The target is a bacterial protein with an integrase SAM-like N-terminal domain.

Target sequence: MNEQKQLSEVIDLWKIDKKQYVKKSSFSAYTLLIENHLLPNFGNKIAIEEADVQNFVFQKLETGLSHKTIKDILIVLKMILKFGAKNKWLQYTPFDIQFPTEREKHTIEVLTKSDQKK

The site was mostly helical. It included the target's stretch from K18 to H37, a loop around L65, the helix from K68 to K82, and a hydrophobic patch around Y92 to F99. The binder was a 94-residue, four-helix miniprotein.

Starting binder: ERREELREFFEDQFRIIDELLEDFEEDEEAVEFARELKEMLRSLFRQPVSRGFSEAEIINAVNDVITKVFREHEGEFDDDFDDDDFDDIFRRRR

The predicted pose of the binder on its target:
């Protein structure tokens, strides 16, 4: 029986493993989402429960984060949870996460270099 | 005040990017991604100061910029490759 690990410890191990399989720009994006969202909300937990993830989604929606960005964050969380479960460091169970109807928001548009050259 | 909290948030993003650049300095694609991301974040920081957007709206824009730059360099996170993985964590049937 492997010793259970906090999510932050699983993330450290996941990053070492994942760095070898993905482009470095992908790894940079994953790292930013981890640092901005996953570590502050789940880093000290040894069990990630559906209610915790559902509350996280509602909290981020209240701050105005888009459904797509939240789903991207959850994709990263899922990769880490599957990795941790595969190594028997934590339990992974499928979650039934509900997203309410997306409301129109004020948005800030930022042009990429490609857009700016036009 | 809100400007100080926002400034600290942007400084944290730049710190993370700089740490990644240190790790990847020989990878031209990763360096270009990081430089573009920093440029867009600087532009975003200046815009909210002049327009009165809330802290939450600016944080959302930062996260949208991160994913937007990623998609331009890599494609999407995406439903095509991660659709089964996404369904696993959410357990919803289509």
């Amino acid at each position: 029986m492997n010793e259970q690990k906090q999510l932050s410890e699983v993330i450290d191990l996941w990053k070492i493993d994942k760095k070898q399989y993905v482009k470095k720009s992908s790894f940079s994006a994953y790292t930013l989402l981890i640092e901005n969202h996953l570590l502050p909300n789940f880093g000290n937990k040894i069990a990630i429960e559906e209610a915790d993830v559902q509350n996280f989604v509602f909290q981020k929606l209240e701050t105005g984060l888009s459904h797509k960005t939240i789903k991207d964050i959850l994709i990263v969380l899922k990769m880490i949870l599957k990795f941790g479960a595969k190594n028997k460091w934590l339990q992974y169970t499928p979650f039934d996460i509900q997203f309410p109807t997306e409301r129109e928001k004020h948005t800030i548009e930022v042009l990429t270099k490609s857009d700016q050259k036009k | 005040e809100r400007r100080e909290e926002l400034r600290e948030f942007f400084e944290d993003q730049f710190r993370i990017i700089d740490e990644l650049l240190e790790d990847f300095e020989e990878d031209e694609e990763a360096v270009e991604f990081a430089r573009e991301l920093k440029e867009m974040l600087r532009s975003l920081f200046r815009q909210p100061v002049s327009r009165g957007f809330s802290e939450a709206e600016i944080i959302n824009a930062v996260n949208d910029v991160i994913t937007k730059v990623f998609r331009e360099h890599e494609g999407e996170f995406d439903d095509d490759f991660d659709d089964d993985d996404f369904d696993d964590i959410f357990r919803r049937r289509r």

All structures and binding effects here were model predictions, and experiments might disagree. Each round made a few swaps in the parent, meaning the best binder up to then.

## Round 1: D23E and R71H

Binder D23, in helix 1, only grazed target K19. R71, in helix 3, formed a salt bridge with target D72 but also lay against the positively charged target K68. In this variant, predicted recognition of the target was far better, and it became the parent.

E23 formed a salt bridge with target K19, probably thanks to its extra methylene. H71 still rested on target K68 and hydrogen-bonded to target D72, so a largely neutral ring may have relieved the repulsion while keeping a polar partner. Either swap could have driven the gain.

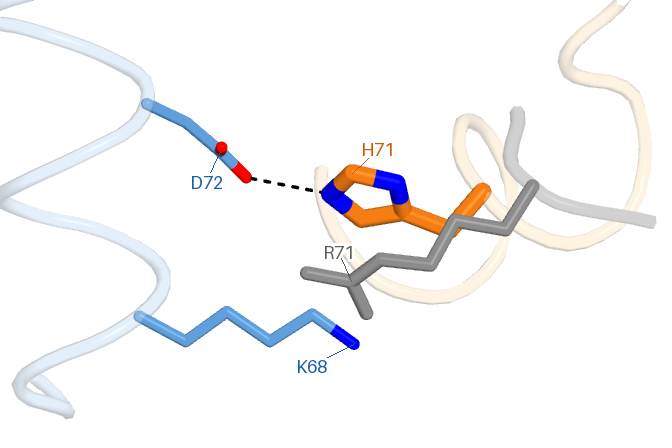
R71H beside target K68 and D72, with the old side chain gray, the new one orange and target residues blue. Throughout, dashed lines are the polar contacts of just the one model drawn; only those that persist from model to model count as bonds in the text.

## Round 2: L44K, E74A and R93Q

Binder L44, in helix 2, and the loop residue R93 had no consistent target contacts, while E74, also in a loop, just brushed target K23. Taken together, the swaps appeared to disfavor predicted binding strongly, and the parent stayed.

The variant could not be placed reliably on the target, and the few original contacts did not explain why. Lysine in place of leucine may have unsettled the binder's own core.

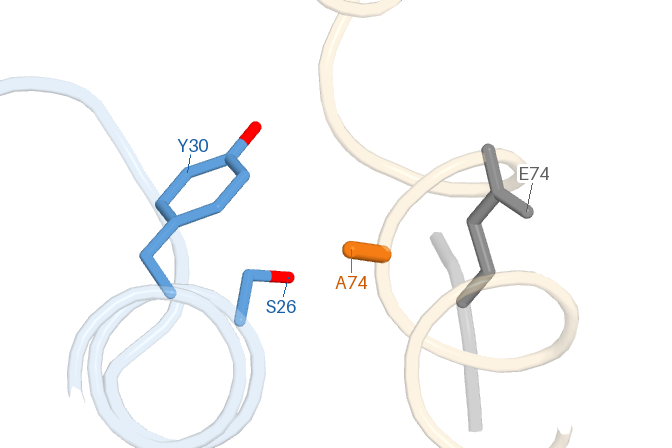
E74A with target S26 and Y30.

## Round 3: F24Y and F81R

Binder F24, in helix 1, sat against target K19, K24 and F27, and the loop residue F81 touched target M79. The variant's modelled grip was looser than before, so it was dropped.

Y24 kept the same neighbors, whereas R81 made no lasting contact. Elsewhere, binder E29 lost its salt bridge to target K23. The added hydroxyl may have been awkward among the lysine stems and aromatic ring, but the two swaps were not separated.

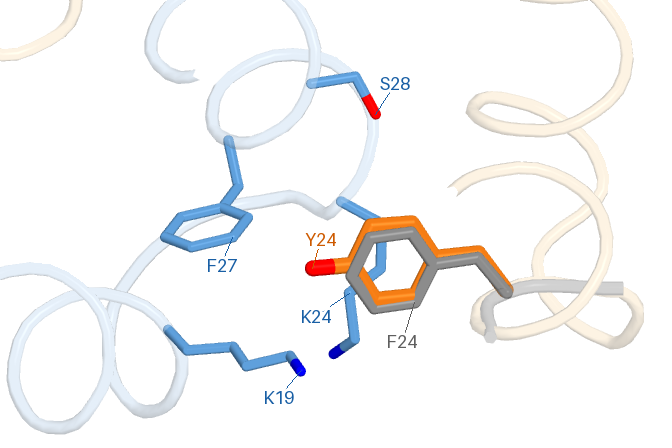
F24Y among target K19, K24, F27 and S28.

## Round 4: L44I and E74Y

Binder L44 again had no regular partner, and E74 lay at the edge of target K23. Once both swaps were made, the computed interaction was undermined, and the parent was kept.

I44 reached target V110 and Y74 leaned on target S25, but binder F33 lost its contact with that serine and the bridge from binder E29 to target K23 disappeared. The tyrosine may simply have displaced existing packing.

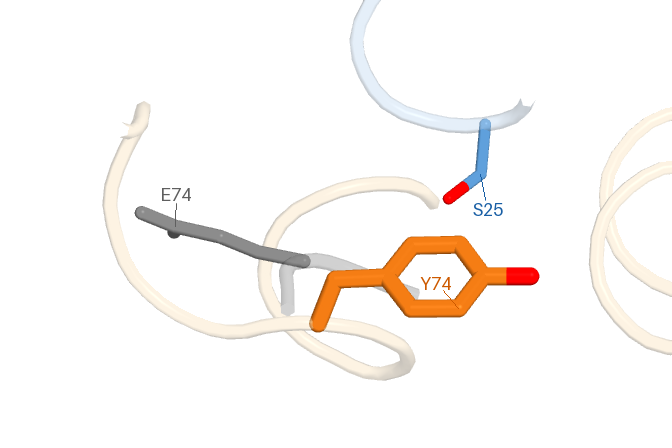
E74Y next to target S25.

## Round 5: K68D and D88H

Binder K68, in helix 3, rested on target T112, and D88, in helix 4, skimmed target K78. With these swaps, engagement with the target was predicted to be impaired, so neither was adopted.

Binder D68 formed a salt bridge with the target's own K68, while H88 held no contact. The new ion pair apparently did not make up for what was given up, perhaps the T112 contact or an acid near a lysine-rich helix.

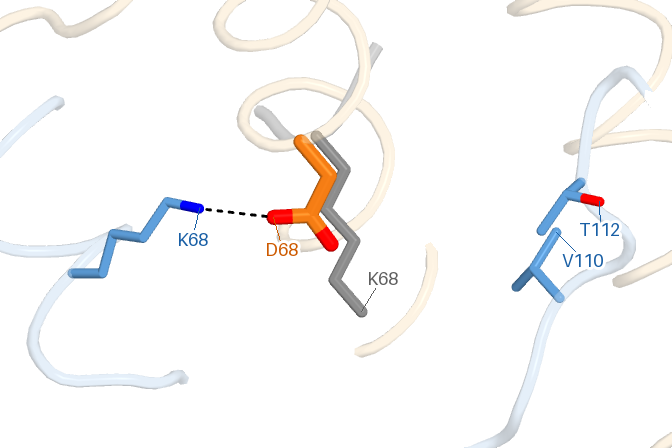
Binder K68D with target K68, V110 and T112.

## Round 6: N60A and F81R

Binder N60, in helix 3, hydrogen-bonded to target T63, including its backbone, and F81 lay on target M79. The predicted effect was favorable for binding, and this became the new parent.

A60 nestled against target G64 and L65, and R81 again had no stable partner. A small, helix-friendly side chain plausibly suited this close approach to the target loop. Since F81R had also been in the weaker round 3 variant, N60A was the likelier contributor, though it was never tested alone.

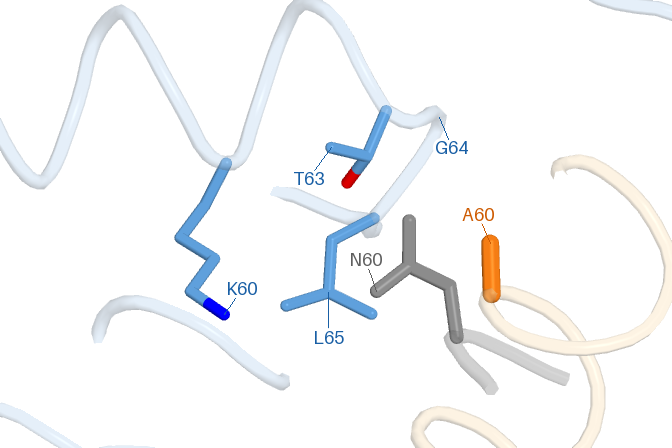
N60A facing target K60, T63, G64 and L65.

## Round 7: I89W and R93E

Binder I89, in helix 4, touched target K78, while R93 had no settled contact. In this variant, modelled recognition was intact but no better, and the parent stayed.

W89 spread across target L74, L77, K78, L81, Y92, P94, F95 and I97, hydrogen-bonding to Y92 and, backbone to backbone, to I97. E93 found no partner. An indole suited that greasy patch, so the contacts did not explain the flat result, although the charge reversal might have offset a gain.

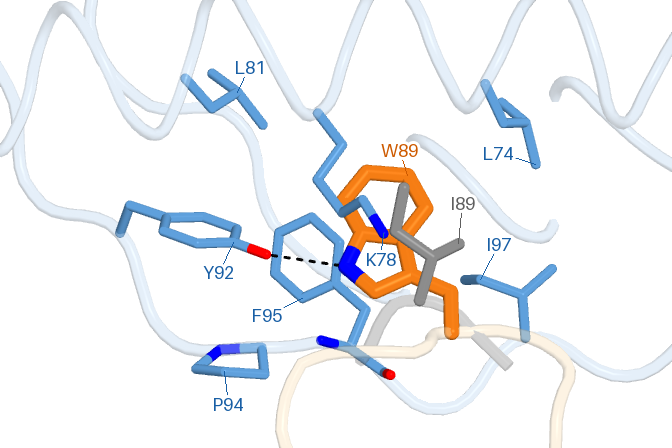
I89W with target L74, K78, L81, Y92, P94, F95 and I97.

## Round 8: I17P and F86L

Binder I17, in helix 1, met target L32, and F86, in helix 4, met target I75. As a pair, the swaps appeared to disfavor computed binding heavily and were discarded.

No dependable bound arrangement emerged. Proline lacks the backbone NH that a helix needs, making I17P the natural suspect, though shrinking F86 may also have hurt.

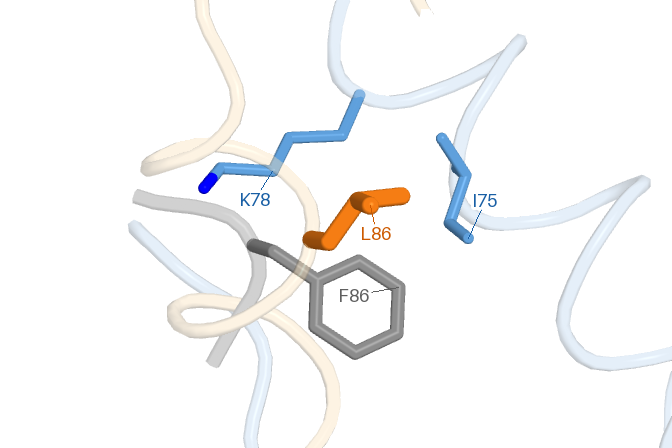
F86L near target I75 and K78.

## Round 9: F33S and E72L

Binder F33, in helix 2, covered target S25, S28, A29 and L32. E72, in helix 3, hydrogen-bonded to target T112 and sat near the likewise acidic target D115. The variant's predicted grip was much looser, leaving the parent in place.

Its position on the target was uncertain. Serine probably could not fill the space the ring had occupied, and leucine could not supply the side-chain hydrogen bond.

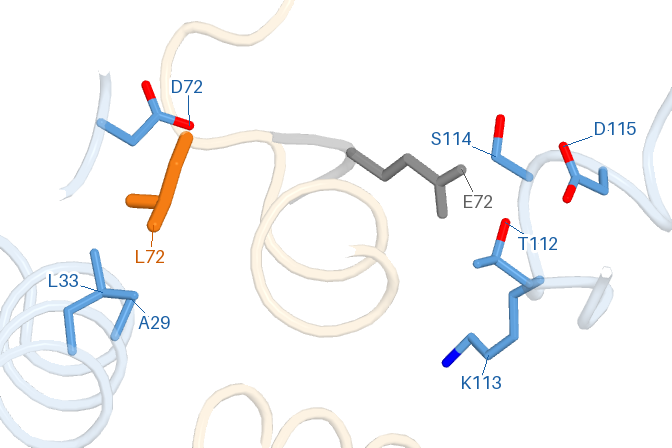
E72L, with the variant overlaid on the parent's pose, showing target A29, L33, D72, T112, K113, S114 and D115.

## Round 10: E32Y and D88G

Neither binder E32, in helix 2, nor D88, in helix 4, had a persistent target contact in this parent. Once they were swapped, the modelled interaction was badly undermined, and the variant was set aside.

Neither new residue engaged the target, and binder F33 lost target L32, which seemed too little to explain the drop. Glycine may have loosened helix 4, or removing two acids may have reduced attraction to a basic target.

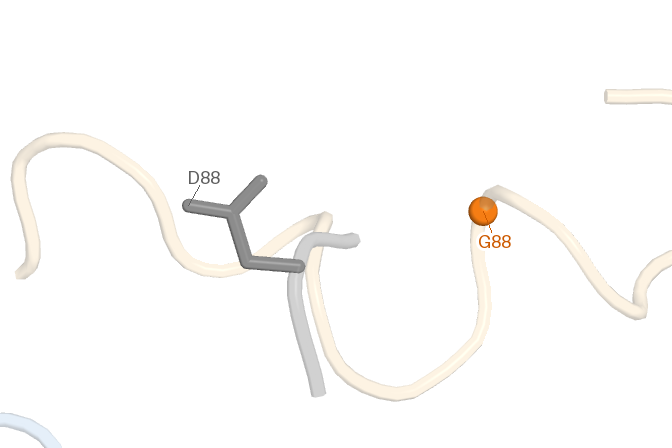
D88G, with the old binder overlaid on the new pose and no target residue near enough to draw.

## Round 11: F53L, A60M and K68R

The binder's loop residue F53 lay along target H106, T107 and I108, and A60 touched target G64 and L65. Binder K68 contacted target T112, hydrogen-bonded to the backbone of target V110 and paired with target D115. With all three swaps, engagement was expected to be impaired, so the parent stood.

L53 retained only target I108, M60 added target T63, and R68 kept the salt bridge but lost the backbone bond. Reduced coverage at 53 or crowding at 60 could have been responsible.

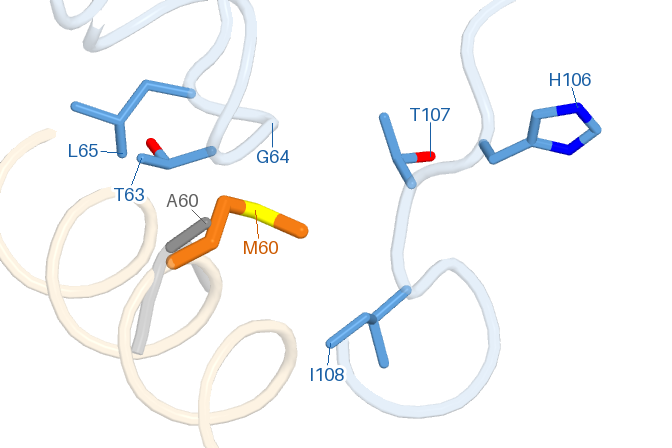
A60M with target T63, G64, L65, H106, T107 and I108.

## Round 12: E29Y and F77H

Binder E29, in helix 2, formed a salt bridge with target K23, and the loop residue F77 pressed on target Y30 and D72. The computed effect was strongly unfavorable for binding, and both swaps were dropped.

No trustworthy complex was obtained. Tyrosine removed the charge facing the lysine and histidine put a polar ring into a partly hydrophobic spot, but their shares of the loss were unknown.

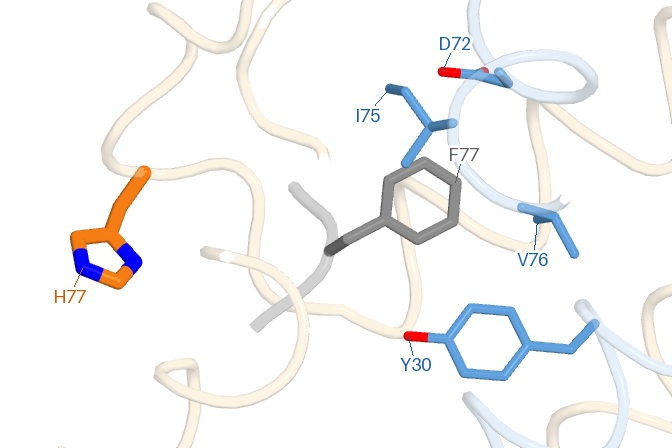
F77H, with the variant overlaid on the parent's pose, beside target Y30, D72, I75 and V76.

## Round 13: E29R and F70N

Binder E29 was still paired with target K23, and F70, in helix 3, lay over target S26 and A29. In this variant, predicted recognition was poorer, so the parent was retained.

R29 put a positive charge next to the lysine, and N70 touched only target A29. Binder E74 also lost a hydrogen bond to target S25. Repulsion and a smaller packing surface were both plausible costs.

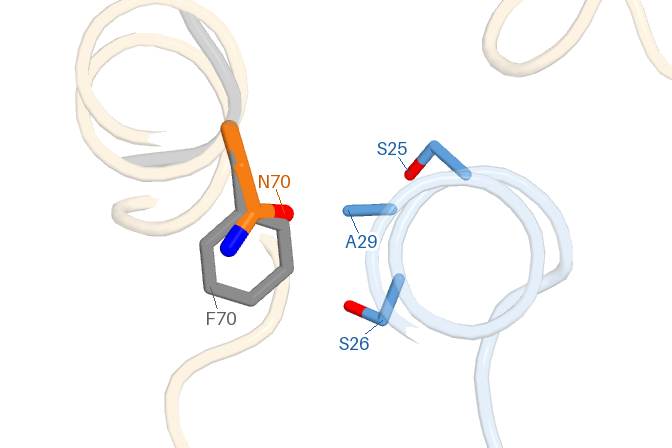
F70N with target S25, S26 and A29.

## Round 14: K68R and E74Q

Binder K68 contacted target V110, T112 and D115, while E74 in this parent bridged to target K23 and hydrogen-bonded to target S25. Together, the swaps appeared neutral for predicted binding and were not kept.

R68 hydrogen-bonded to target T112 and Q74 rested against target K23. Both salt bridges vanished, suggesting that neither was essential when similar polar side chains stood in.

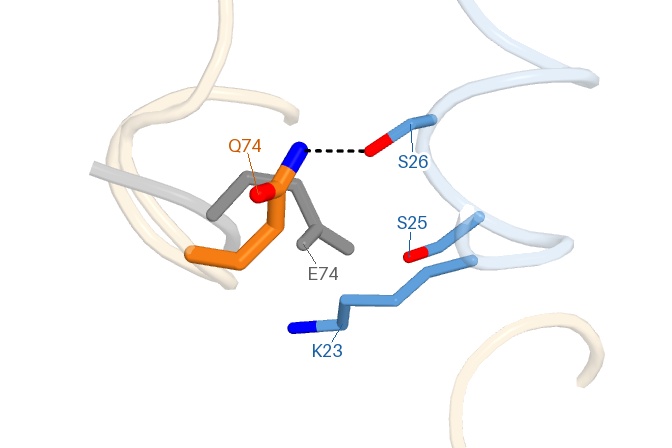
E74Q near target K23, S25 and S26.

## Round 15: A34L, F70W and I89W

Binder A34, in helix 2, had no regular target contact, F70 covered target S26 and A29, and I89 touched target K78. The variant's modelled grip was tighter than before, and it took over as parent.

L34 reached target S28. W70 kept the old contacts, added target Y30 and hydrogen-bonded to target S26. W89 again filled the hydrophobic patch and hydrogen-bonded to target Y92. Larger side chains probably buried more surface, but I89W had brought no net gain in round 7, so it could not be credited alone.

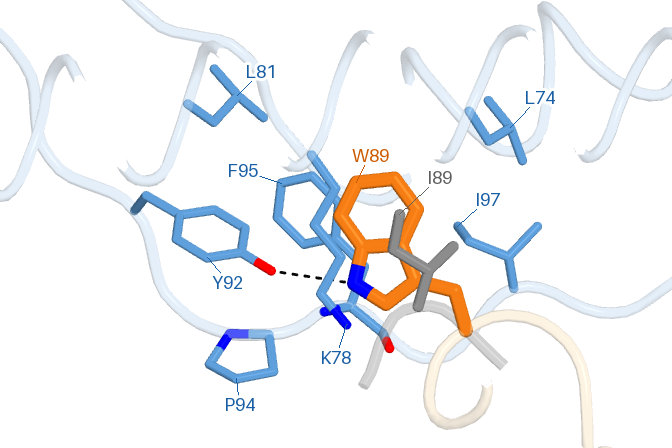
I89W against target L74, K78, L81, Y92, P94, F95 and I97.

## Round 16: D27N, L34D and T67D

The binder's loop residue D27 touched target K24, L34 touched target S28, and T67, in helix 3, hydrogen-bonded to target T69. Once these swaps were made, the predicted interaction was severely undermined, and the parent stayed.

The variant had no well-defined placement. Aspartates at 34 and 67 may have buried charges where uncharged residues had fitted, with D67 possibly repelled by target D72.

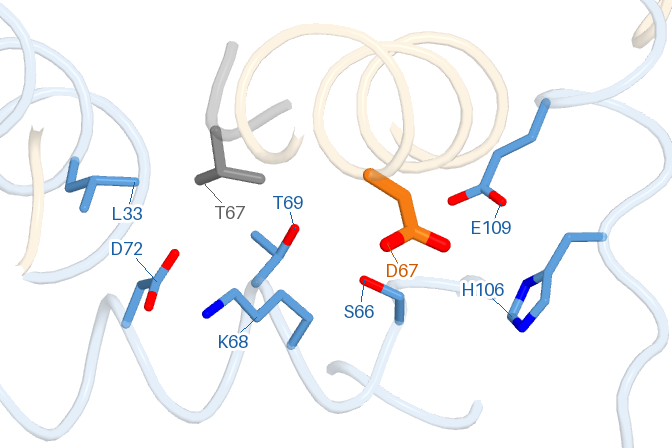
T67D, with the variant overlaid on the parent's pose, showing target L33, S66, K68, T69, D72, H106 and E109.

## Round 17: L37P and A60S

Binder L37, in helix 2, made only glancing contact with target L32, and A60 sat against target T63 and L65. With these swaps, engagement was predicted to be greatly impaired, so they were rejected.

P37 had no consistent contact, while S60 hydrogen-bonded to target T63. Binder F33 lost target A29, and binder T67 and W70 lost their hydrogen bonds to the target. That scattered damage would fit a proline distorting helix 2.

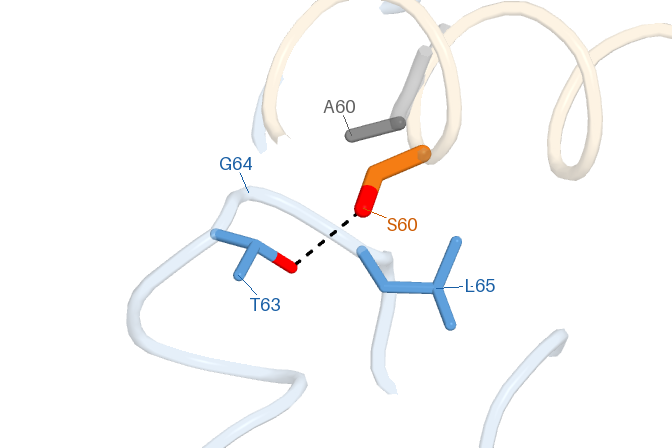
A60S facing target T63, G64 and L65.

## Round 18: I16L and F77P

Binder I16, in helix 1, touched target L32 and E35, and F77 contacted target Y30, D72, I75, V76 and M79. The computed effect was roughly neutral for binding, and the parent remained.

L16 kept both partners, but P77 held none, and the contacts did not explain why that cost so little. A loop may take proline more easily than a helix does. The result also suggested that round 12's loss was not simply due to removing F77.

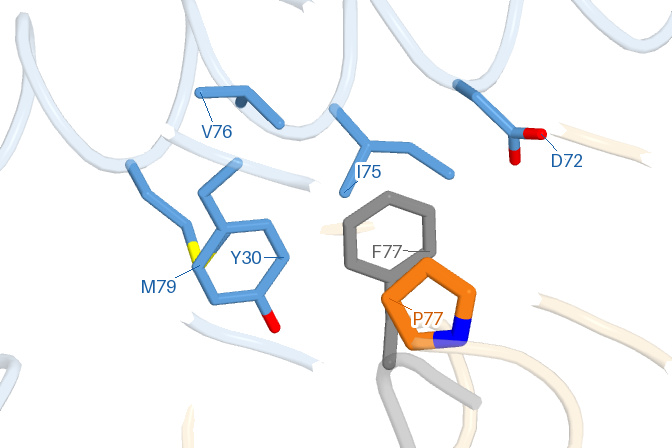
F77P with target Y30, D72, I75, V76 and M79.

## The best design

The round 15 variant was the overall best, carrying D23E, A34L, N60A, F70W, R71H, F81R and I89W. Its predicted binding was far better than the starting binder's, with a confidently modelled interface.

Final binder: ERREELREFFEDQFRIIDELLEEFEEDEEAVEFLRELKEMLRSLFRQPVSRGFSEAEIIAAVNDVITKVWHEHEGEFDDDRDDDDFDDWFRRRR

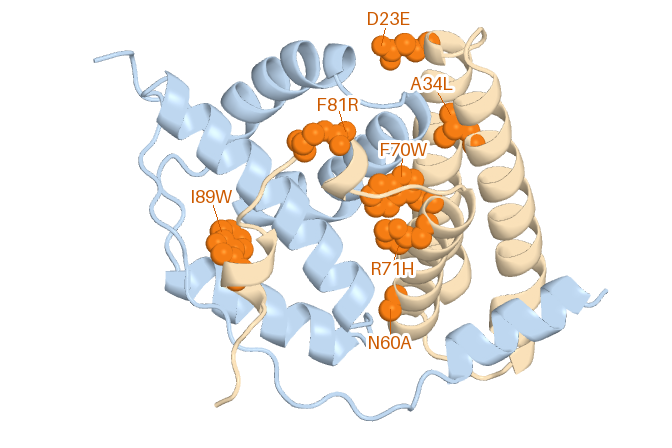
The final complex, with the target pale blue, the binder pale orange and side chains differing from the start as orange spheres.

Because swaps came in groups, the preferences at single positions were inferences. The predictions favored large hydrophobic side chains along the target surface from K24 to L32, supplied by binder F24, F33, L34 and W70. Binder F86, W89 and F90 covered the patch around target L74, I75 and Y92, and F53 lay on target I108.

They also favored a small alanine at binder 60 against the target's L65 loop, an uncharged hydrogen-bonding residue at 67 for target T69, and histidine at 71 between target K68 and D72. Acids suited the target's lysines, notably binder E23 opposite K19. Binder 16, 68, 74 and 77 each tolerated at least one alternative.

The predictions argued against proline or glycine within helices, small polar replacements for binder F33 or the aromatic at 70, aspartate at 34 or 67, and positive charge facing target lysines. Extra contacts alone did not ensure better predicted binding.